The target is dihydrofolate reductase from Planctomycetota.

Target sequence: MQQANWTLVVAVAQNGTIGRNGDLPWRLSSDLKRFKKMTMGHCLLMGRKTYESIGRPLPGRQTIVLSRRGCDVAEGIRVVGNIDEVQDLVEDGRQVMVVGGAQVYRSALKNCTRAWITRVLAEIEGDATFAPLPSNEWCLESTEGFPEGPTDEFPTQLEVWRRRADS

Starting minibinder sequence: EIERRIEEAVERLIEVIEDLGERYGEEFYRELLAQFRSKSRRARRSGNAERLLRALYKLIDEYETEYGDDR

Computed backbone of the complex, before any changes:
Amino acid sequence: MQQANWTLVVAVAQNGTIGRNGDLPWRLSSDLKRFKKMTMGHCLLMGRKTYESIGRPLPGRQTIVLSRRGCDVAEGIRVVGNIDEVQDLVEDGRQVMVVGGAQVYRSALKNCTRAWITRVLAEIEGDATFAPLPSNEWCLESTEGFPEGPTDEFPTQLEVWRRRADS
Amino acid sequence: EIERRIEEAVERLIEVIEDLGERYGEEFYRELLAQFRSKSRRARRSGNAERLLRALYKLIDEYETEYGDDR
């Protein structure tokens, strides 16, 4: 296997919100469980604010932080200043899961061949946003709706996208 | 009423942290306790009791999801 696949993973409200004050402005326990299942065994790529919000390494997953000015991290975590440095640091057999925040999504999108977008089916006030995927470059493969569970504040819809094969 | 719900959430979160500390050791217990205190202090600065309650339950969800008994 020569190069890891990159998948963008994001939860986004109907109005485009993905965050507020460095955190998620919703409680979605079921989405957290899907996130763990989806990312287990892989490499998480995140920005400084997202790393600081999590506050600790997540079990079973490699972590790489993208930060031009650096970041204090736990032992074993790598910090890179340039997205092009990421691939060489990914351990054999792991995919890259891009998990935020907004600037990291924008920087990494060109490297991604898949996207898992959870639509939070509400309009939610926030200060960080995610723009729609370019429809000429991405196609929607599937959707699956989830009613709000006992510990979810809102219903959601999971969208799976793939980058169009234009080769 | 919201104060009572916050107290209940704190009690539950402490129980989760204690259970995980029993399973994974004292250093892990201290790490989770420190994270709980840090995140709850940050949420309290908002002055919004509903935000604090949400933050506590999100932390319960995170700890149970990432470290809980999951087969």
């Amino acid at each position: 296997m020569q190069q890891a696949n990159w998948t963008l993973v994001v939860a986004v409200a109907q109005n485009g919100t993905i965050g507020r004050n460095g955190d998620l402005p919703w409680r979605l326990s079921s989405d957290l469980k899907r996130f763990k299942k989806m990312t287990m065994g892989h490499c998480l790529l995140m920005g400084r604010k997202t790393y600081e919000s999590i506050g600790r390494p997540l079990p079973g997953r490699q972590t790489i932080v993208l930060s031009r000015r650096g970041c204090d991290v736990a032992e074993g975590i790598r910090v890179v200043g340039n997205i092009d440095e990421v691939q060489d640091l990914v351990e054999d057999g792991r995919q890259v899961m891009v998990v935020g925040g907004a600037q990291v999504y924008r920087s990494a999108l060109k490297n991604c061949t898949r996207a898992w977008i959870t639509r939070v089916l509400a309009e939610i006030e926030g200060d960080a946003t995610f723009a729609p995927l370019p429809s000429n470059e991405w196609c929607l493969e599937s959707t699956e709706g989830f009613p709000e569970g006992p510990t979810d504040e809102f219903p959601t819809q999971l969208e799976v996208w793939r980058r169009r094969a234009d080769s | 009423e919201i104060e009572r719900r916050i107290e209940e959430a704190v009690e539950r979160l402490i129980e989760v942290i204690e259970d995980l500390g029993e399973r994974y050791g004292e250093e892990f217990y201290r790490e989770l306790l420190a994270q709980f205190r840090s995140k709850s202090r940050r949420a309290r600065r908002s002055g919004n009791a509903e935000r604090l309650l949400r933050a506590l339950y999100k932390l319960i969800d995170e700890y149970e999801t990432e470290y809980g008994d999951d087969r």

All structures and outcomes here are computed predictions, untested by experiment.

With the swap Q35→W, the binder's predicted binding drops. Q35, on the binder's second helix, hydrogen-bonds to the backbone of target I54, whereas the tryptophan candidate cannot be placed confidently on the target. The large, rigid ring may not fit so close to the target's main chain. The starting design remains the running best.

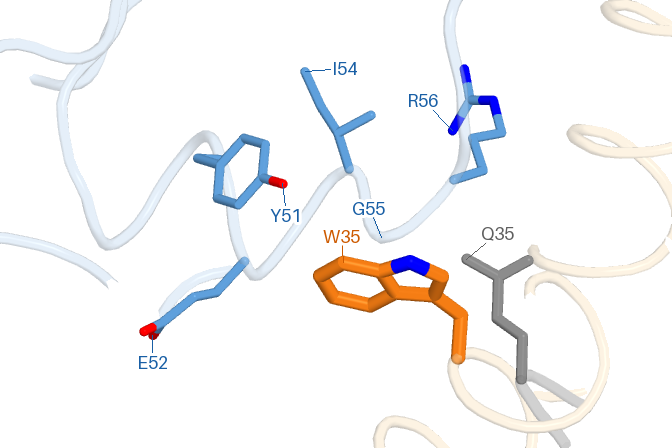
Q35→W near target I54, G55 and R56, with the old side chain gray, the new one orange and target residues blue. Here and below, any dashes link polar atoms that lie close in one sampled model; only those that persist from model to model count as bonds in the text.

Predicted affinity after D61→F is sharply reduced. D61, on the binder's third helix, forms a salt bridge with target R27 and rests against target S29. The candidate has no reliable modelled position, plausibly because phenylalanine removes the arginine's charge partner and adds bulk at a polar spot.

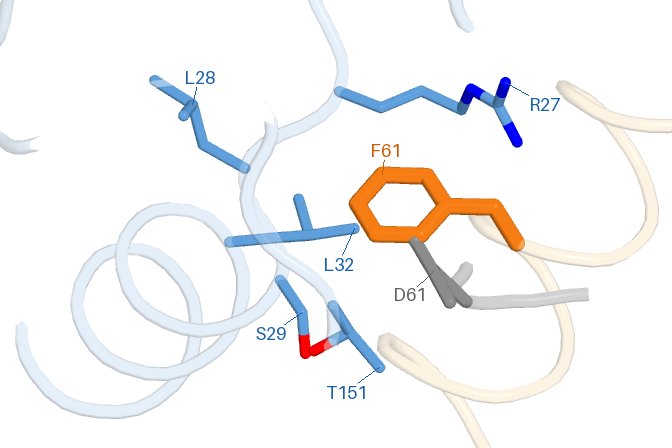
D61→F beside target R27, S29 and L32.

The candidate carrying F28→W, K39→A and Y67→E is predicted to bind far less strongly than the running best. Binder F28 grazes target R56, binder K39 hydrogen-bonds to the backbone of target S53, and binder Y67 hydrogen-bonds to target R56 while lying against P59. No trustworthy complex emerges after the swaps, and the blame cannot be divided among them.

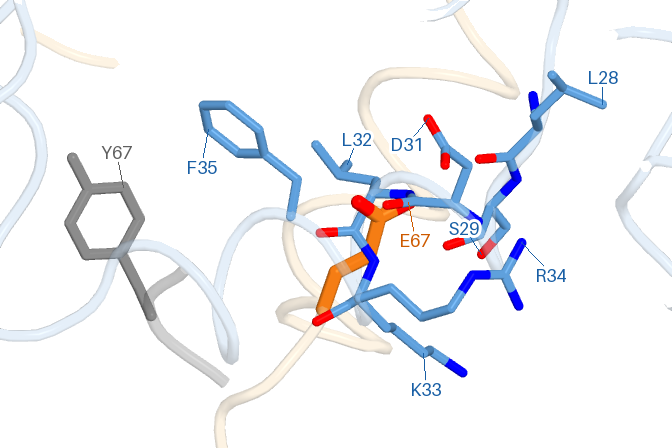
Y67→E, with the candidate overlaid on the earlier design's pose, near target L32, K33 and F35.

For F28→M, computed affinity is lower than that of the running best. The phenylalanine only brushes target R56, yet with methionine the binder's placement becomes uncertain. So faint a contact does little to explain the loss; the ring may help support the binder's own fold.

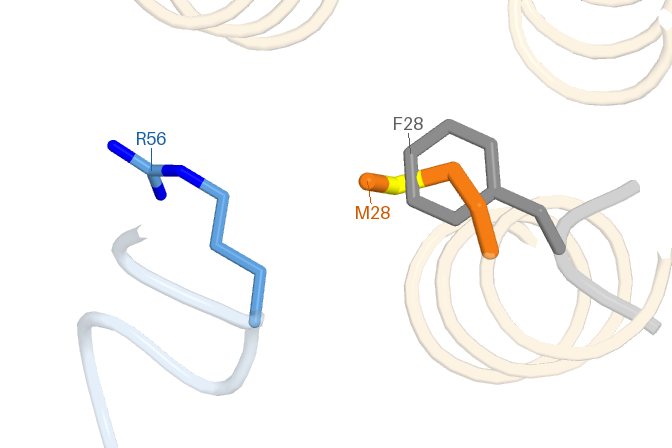
F28→M beside target R56.

For predicted binding, K58→R is strongly beneficial. The lysine, on the binder's third helix, pairs with target D23, hydrogen-bonds to the L24 backbone and leans on W26 and R27. Arginine keeps the D23 salt bridge and lies against target L24 and R27, while binder R54 gains contact with target P25 and binder E66 with target P59. Its broad, flat charged group probably fits this loop better while preserving the charge pair. This candidate becomes the running best.

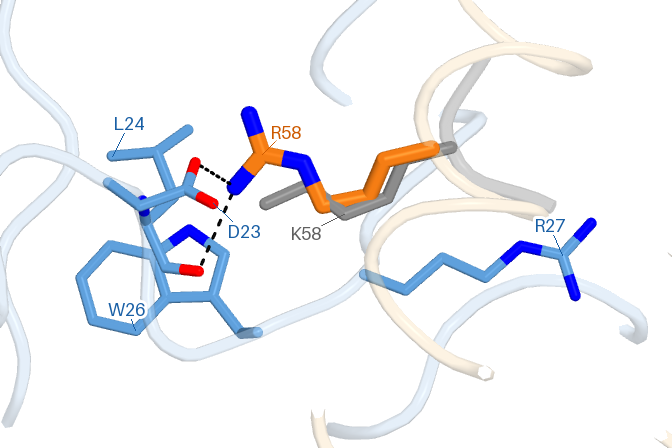
K58→R among target D23, L24, W26 and R27.

In the modelled complex, K39→H greatly reduces affinity. Histidine retains the lysine's hydrogen bond to the backbone of target S53, and binder R51 even gains a salt bridge with target D23. The contacts do not account for this result, and the swap is dropped.

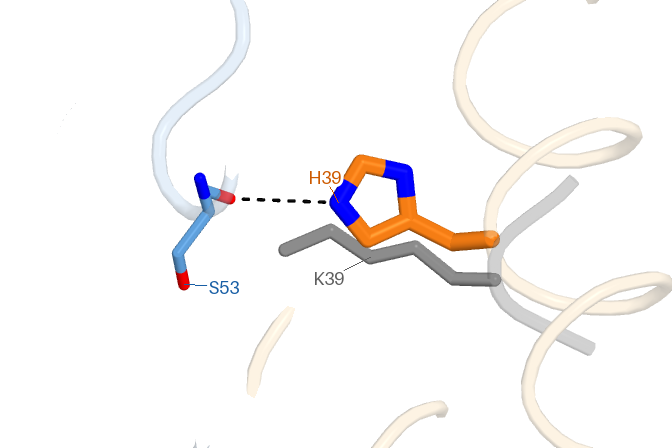
K39→H beside target S53.

Given E62→K, predicted binding falls steeply. Binder E62 sits against target L32, while the lysine candidate finds no dependable position. A positive charge may be unwelcome beside a leucine on a target surface already rich in lysine and arginine.

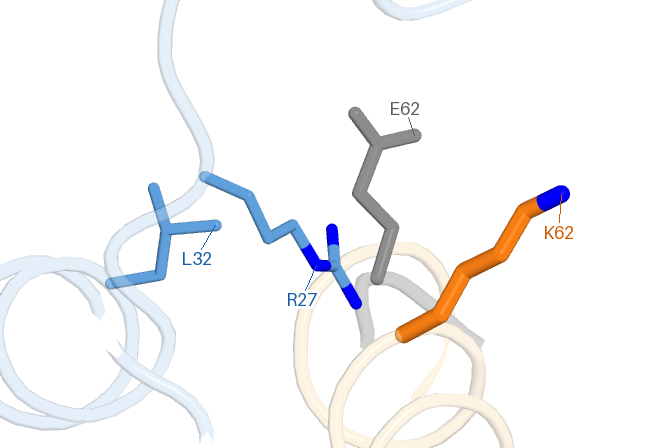
E62→K near target R27 and L32.

After E31→R, T65→D and E66→F together, predicted affinity is much reduced. In the running best, binder E31 lightly touches target R56, and binder T65 nestles against target L32, K33 and K36, with a backbone hydrogen bond to K36. Binder E66 pairs with target R61 and touches K36, L58 and P59. The candidate's placement is unresolved. Removing two acids near target arginines could be costly, though no swap is isolated.

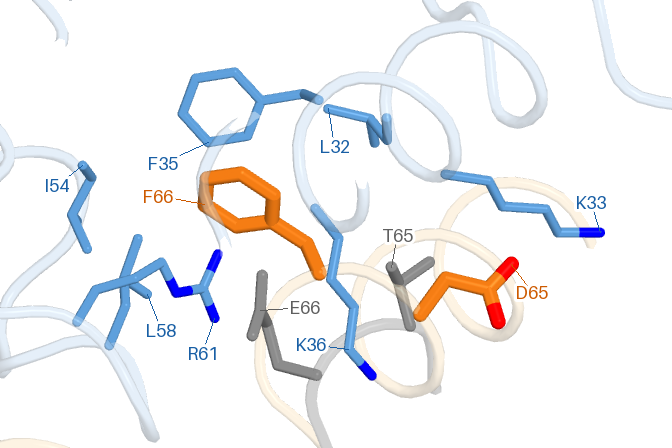
E66→F and T65→D near target L32, K33, K36, L58 and R61.

The E62→F candidate is expected to bind more strongly than the running best. Where glutamate touches target L32, phenylalanine reaches target I54 and L58, suggesting that this position faces a hydrophobic patch better served by a ring than by either charge. Contacts around target R56 also shift: binder F28 settles against it and E31 forms a salt bridge, while binder Q35 and Y63 let go. Q35 gains a hydrogen bond to the target S53 backbone, and binder E66 loses target P59. The swap is carried forward.

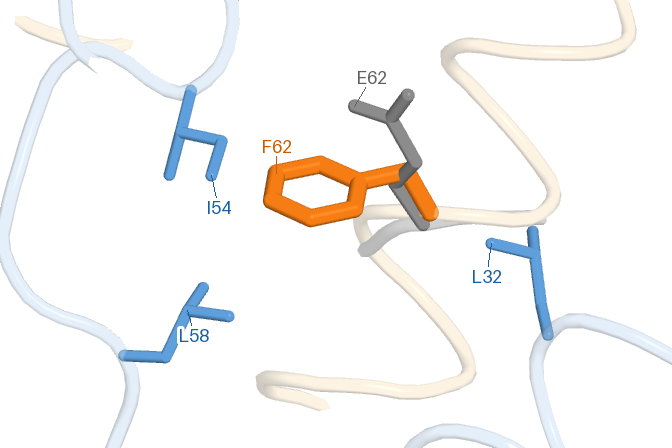
E62→F beside target L32, I54 and L58.

With R42→E, R58→S and E66→R, computed affinity is far lower than for the running best. Binder R42 hydrogen-bonds to the backbone of target N21, binder R58 holds the target loop from D23 to R27, and binder E66 pairs with target R61. No convincing arrangement is found for the candidate. Serine is probably too short to span the loop, and arginine at 66 could repel target R61, but their effects cannot be separated.

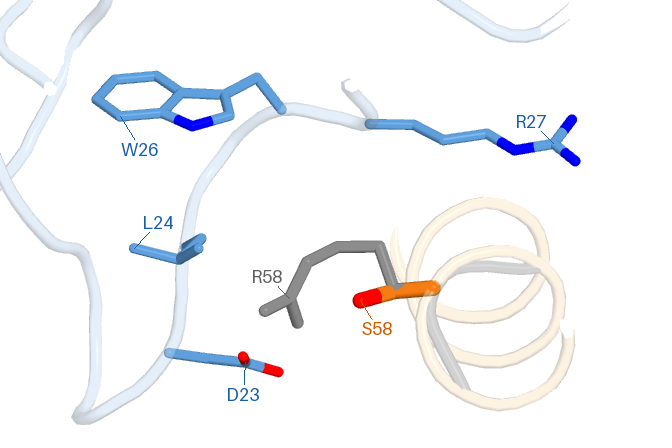
R58→S, with the candidate overlaid on the earlier design's pose, near target D23, L24, W26 and R27.

For predicted binding, the combination of R58→Y, T65→E and D70→Q is highly detrimental. Tyrosine keeps only the contact with target L24, giving up D23, W26 and R27. Glutamate at 65 makes salt bridges with target K33 and K36 but leaves L32, and binder position 70 skims target K36 either way. Binder K39, R42 and R51 now pair with target D23, with K39 losing its bond to the target S53 backbone. The new salt bridges apparently fail to make up for the lost contacts.

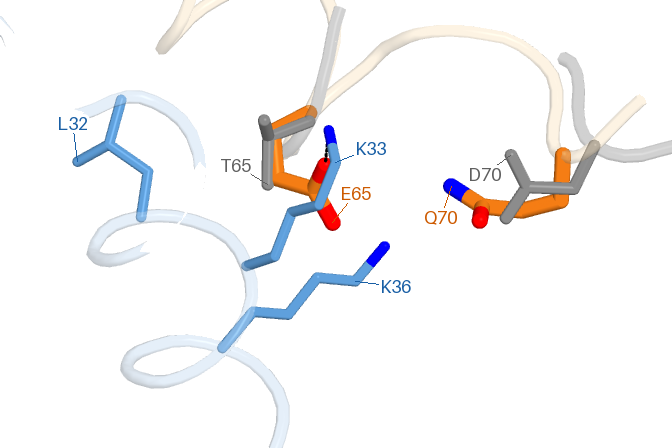
T65→E and D70→Q near target L32, K33 and K36.

Together, A55→T, Y57→L and T65→I enhance modelled affinity. On the binder's third helix, threonine at 55 just reaches target D23, where alanine has no lasting contact, and leucine at 57 lies on target R27 as tyrosine does. Isoleucine at 65 keeps target L32, K33 and the backbone hydrogen bond to K36, trading its packing against K36 for S29. Binder F62 also gains target L32. A more continuous nonpolar surface may be the reason, although no single swap can take the credit. All three enter the running best.

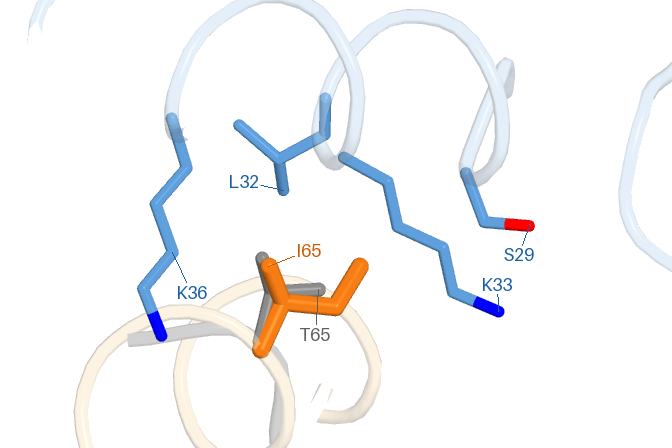
T65→I against target S29, L32, K33 and K36.

Given Q35→L, predicted binding stays about level. Glutamine hydrogen-bonds to the backbones of target S53 and I54, whereas leucine rests against I54 and G55. Binder F62 gains target I54, binder D70 pairs with target K36, and binder K39 exchanges a hydrogen bond to target S53 for simple contact. Packing seems to offset the lost bonds, so a medium-sized side chain of either kind may serve where tryptophan does not. Q35 stays.

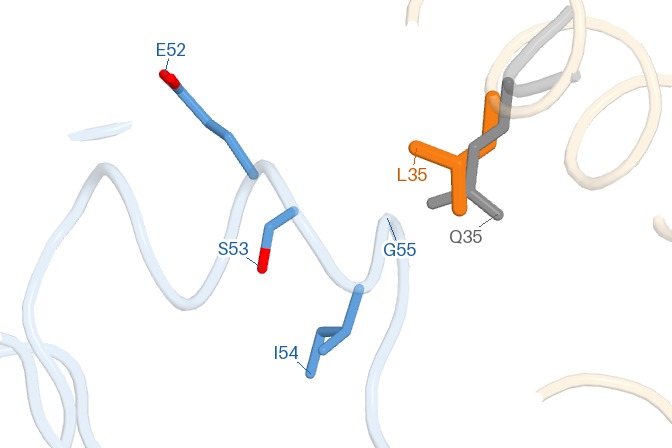
Q35→L beside target S53, I54 and G55.

Predicted affinity after E3→R, Q35→L and K39→H is essentially unchanged. Position 3, on the binder's first helix, makes no persistent target contact as either residue. Leucine again replaces backbone hydrogen bonds with packing against target I54 and G55, and binder F62 again gains I54. Histidine keeps the bond to the target S53 backbone, with packing in place of lysine's other bond to S53. Since K39→H is so damaging in an earlier design, its effect appears to depend on the surrounding sequence. None of these swaps is kept.

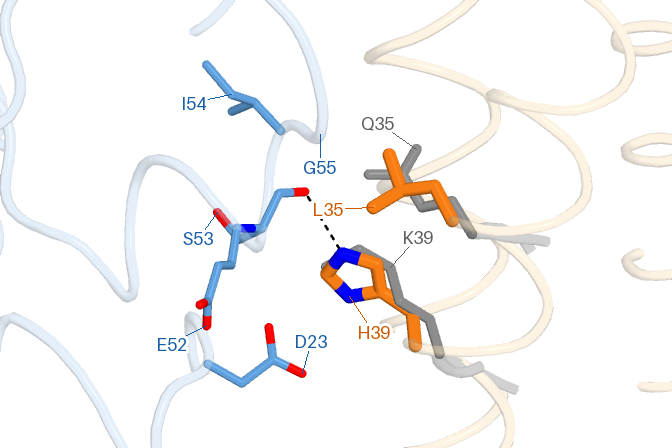
Q35→L and K39→H near target D23, S53, I54 and G55.

The R71→Q candidate is predicted to bind about as strongly as the running best. Neither side chain, at the binder's tail end, keeps any regular contact with the target, which probably explains the indifference. R71 remains.

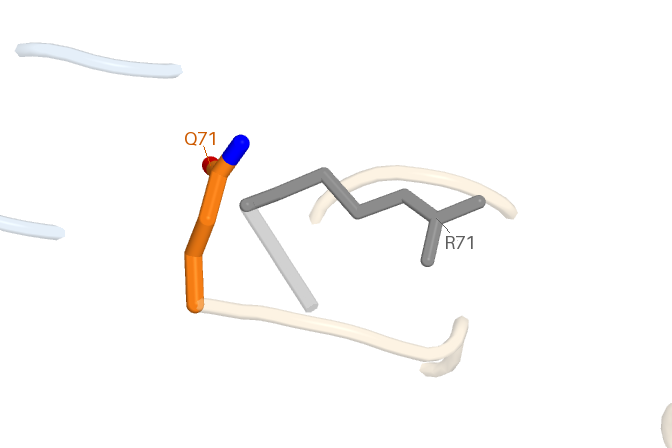
R71→Q, with no target residue close enough to be drawn.

For R58→L, I65→E and E66→Y, computed affinity is much lower than for the running best. Leucine retains only target R27 from arginine's hold on the loop. Glutamate at 65 forms salt bridges with target K33 and K36 but leaves S29. Tyrosine at 66 gives up the salt bridge to target R61, adding contact with target L32 and F35 and a hydrogen bond to the L32 backbone. Binder D61 also loses target S29, and binder F62 loses target L32. Any of the swaps could contribute, but once more new contacts fail to rescue a candidate lacking binder R58.

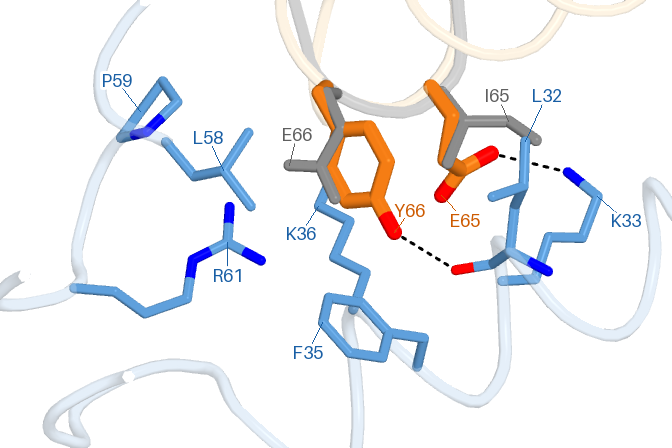
E66→Y and I65→E near target L32, K33, F35, K36 and R61.

For predicted binding, R51→E is roughly neutral. The binder's arginine only grazes target N21, while glutamate forms a salt bridge with target R20. Binder R54, however, now sits near that same positive R20. The attraction and repulsion may cancel, or this edge of the interface may matter little. The running best keeps R51.

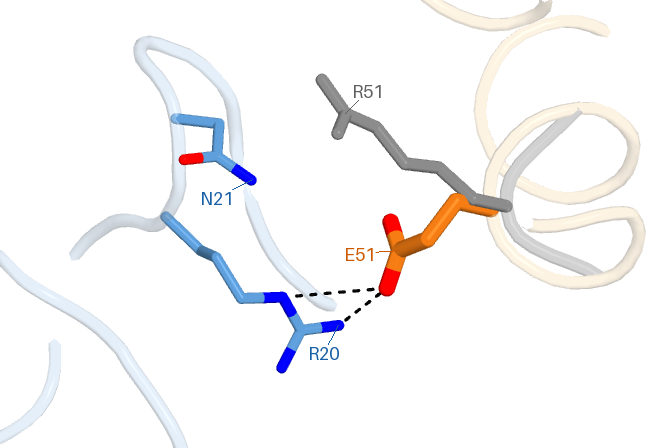
R51→E beside target R20 and N21.

In combination, R51→M, R54→L and D61→R strongly reduce modelled affinity. Binder R51 has only its faint contact with target N21, but binder R54 lies along target P25 and W26 and pairs with E153, and binder D61 pairs with target R27. The candidate cannot be positioned with confidence. Removing two salt bridges and setting an arginine opposite target R27 is a plausible cause, though the individual costs are unknown.

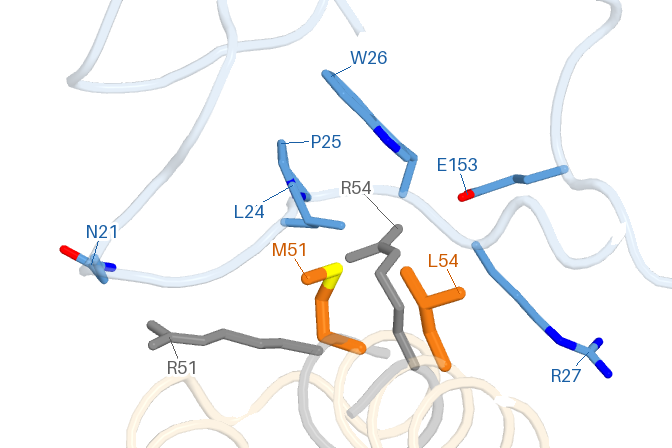
R54→L and R51→M near target N21, P25, W26 and E153.

Given R54→Y, R58→L and E66→D, predicted binding drops heavily. Tyrosine replaces the salt bridge to target E153 with a hydrogen bond and adds bonds to the backbones of target P25, W26 and R27. Leucine at 58 again touches only target R27, while aspartate at 66 keeps target R61 and L58 but no longer reaches K36. Binder K39 picks up target D23 and loses a bond to S53; binder F62 gains target I54, and binder D61 loses target S29. Losing binder R58 is a recurring suspect, though it is never removed on its own.

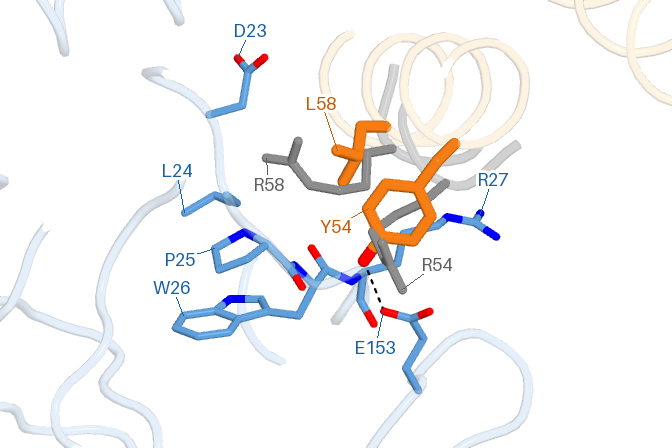
R54→Y and R58→L along target D23 to R27 and near E153.

The best design overall carries K58→R, E62→F, A55→T, Y57→L and T65→I. It has a confidently modelled interface and is predicted to bind far better than the starting design.

Final sequence: EIERRIEEAVERLIEVIEDLGERYGEEFYRELLAQFRSKSRRARRSGNAERLLRTLLRLIDFYEIEYGDDR

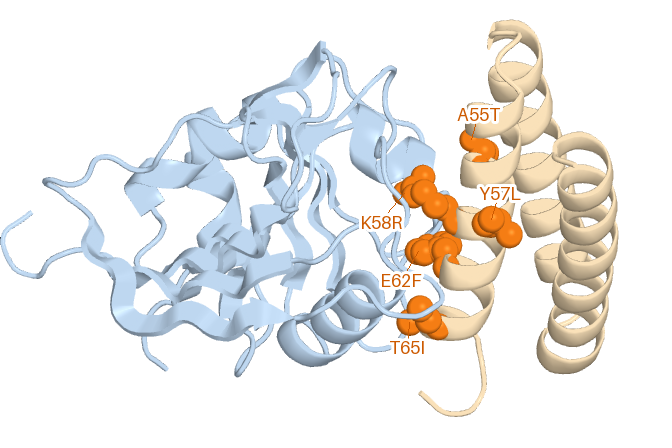
The final complex, with the target pale blue, the binder pale orange and side chains that differ from the start as orange spheres.

For this target, the predictions favor a third helix that combines well-placed charges with a nonpolar patch. Binder position 58 does best as arginine, pairing with target D23 and following the loop through R27. Position 62 favors phenylalanine facing target L32 and L58. Isoleucine at 65, leucine at 57 and threonine at 55 are supported only as a group. Three further salt bridges look worth preserving: binder D61 with target R27 and, on evidence from combined swaps only, binder R54 with target E153 and binder E66 with target R61.

On the second helix, the predictions favor keeping F28 and E31 beside target R56, with glutamine or leucine at 35 near target I54. Lysine is the safer choice at 39, facing target S53, because histidine is tolerated in only one of two settings. Binder positions 3, 51 and 71 appear permissive. The predictions argue against tryptophan at 35, methionine at 28, phenylalanine at 61 and lysine at 62. Every candidate with an acid at 65 or with serine, leucine or tyrosine at 58 also fares badly, always alongside other swaps, even when it gains salt bridges or hydrogen bonds.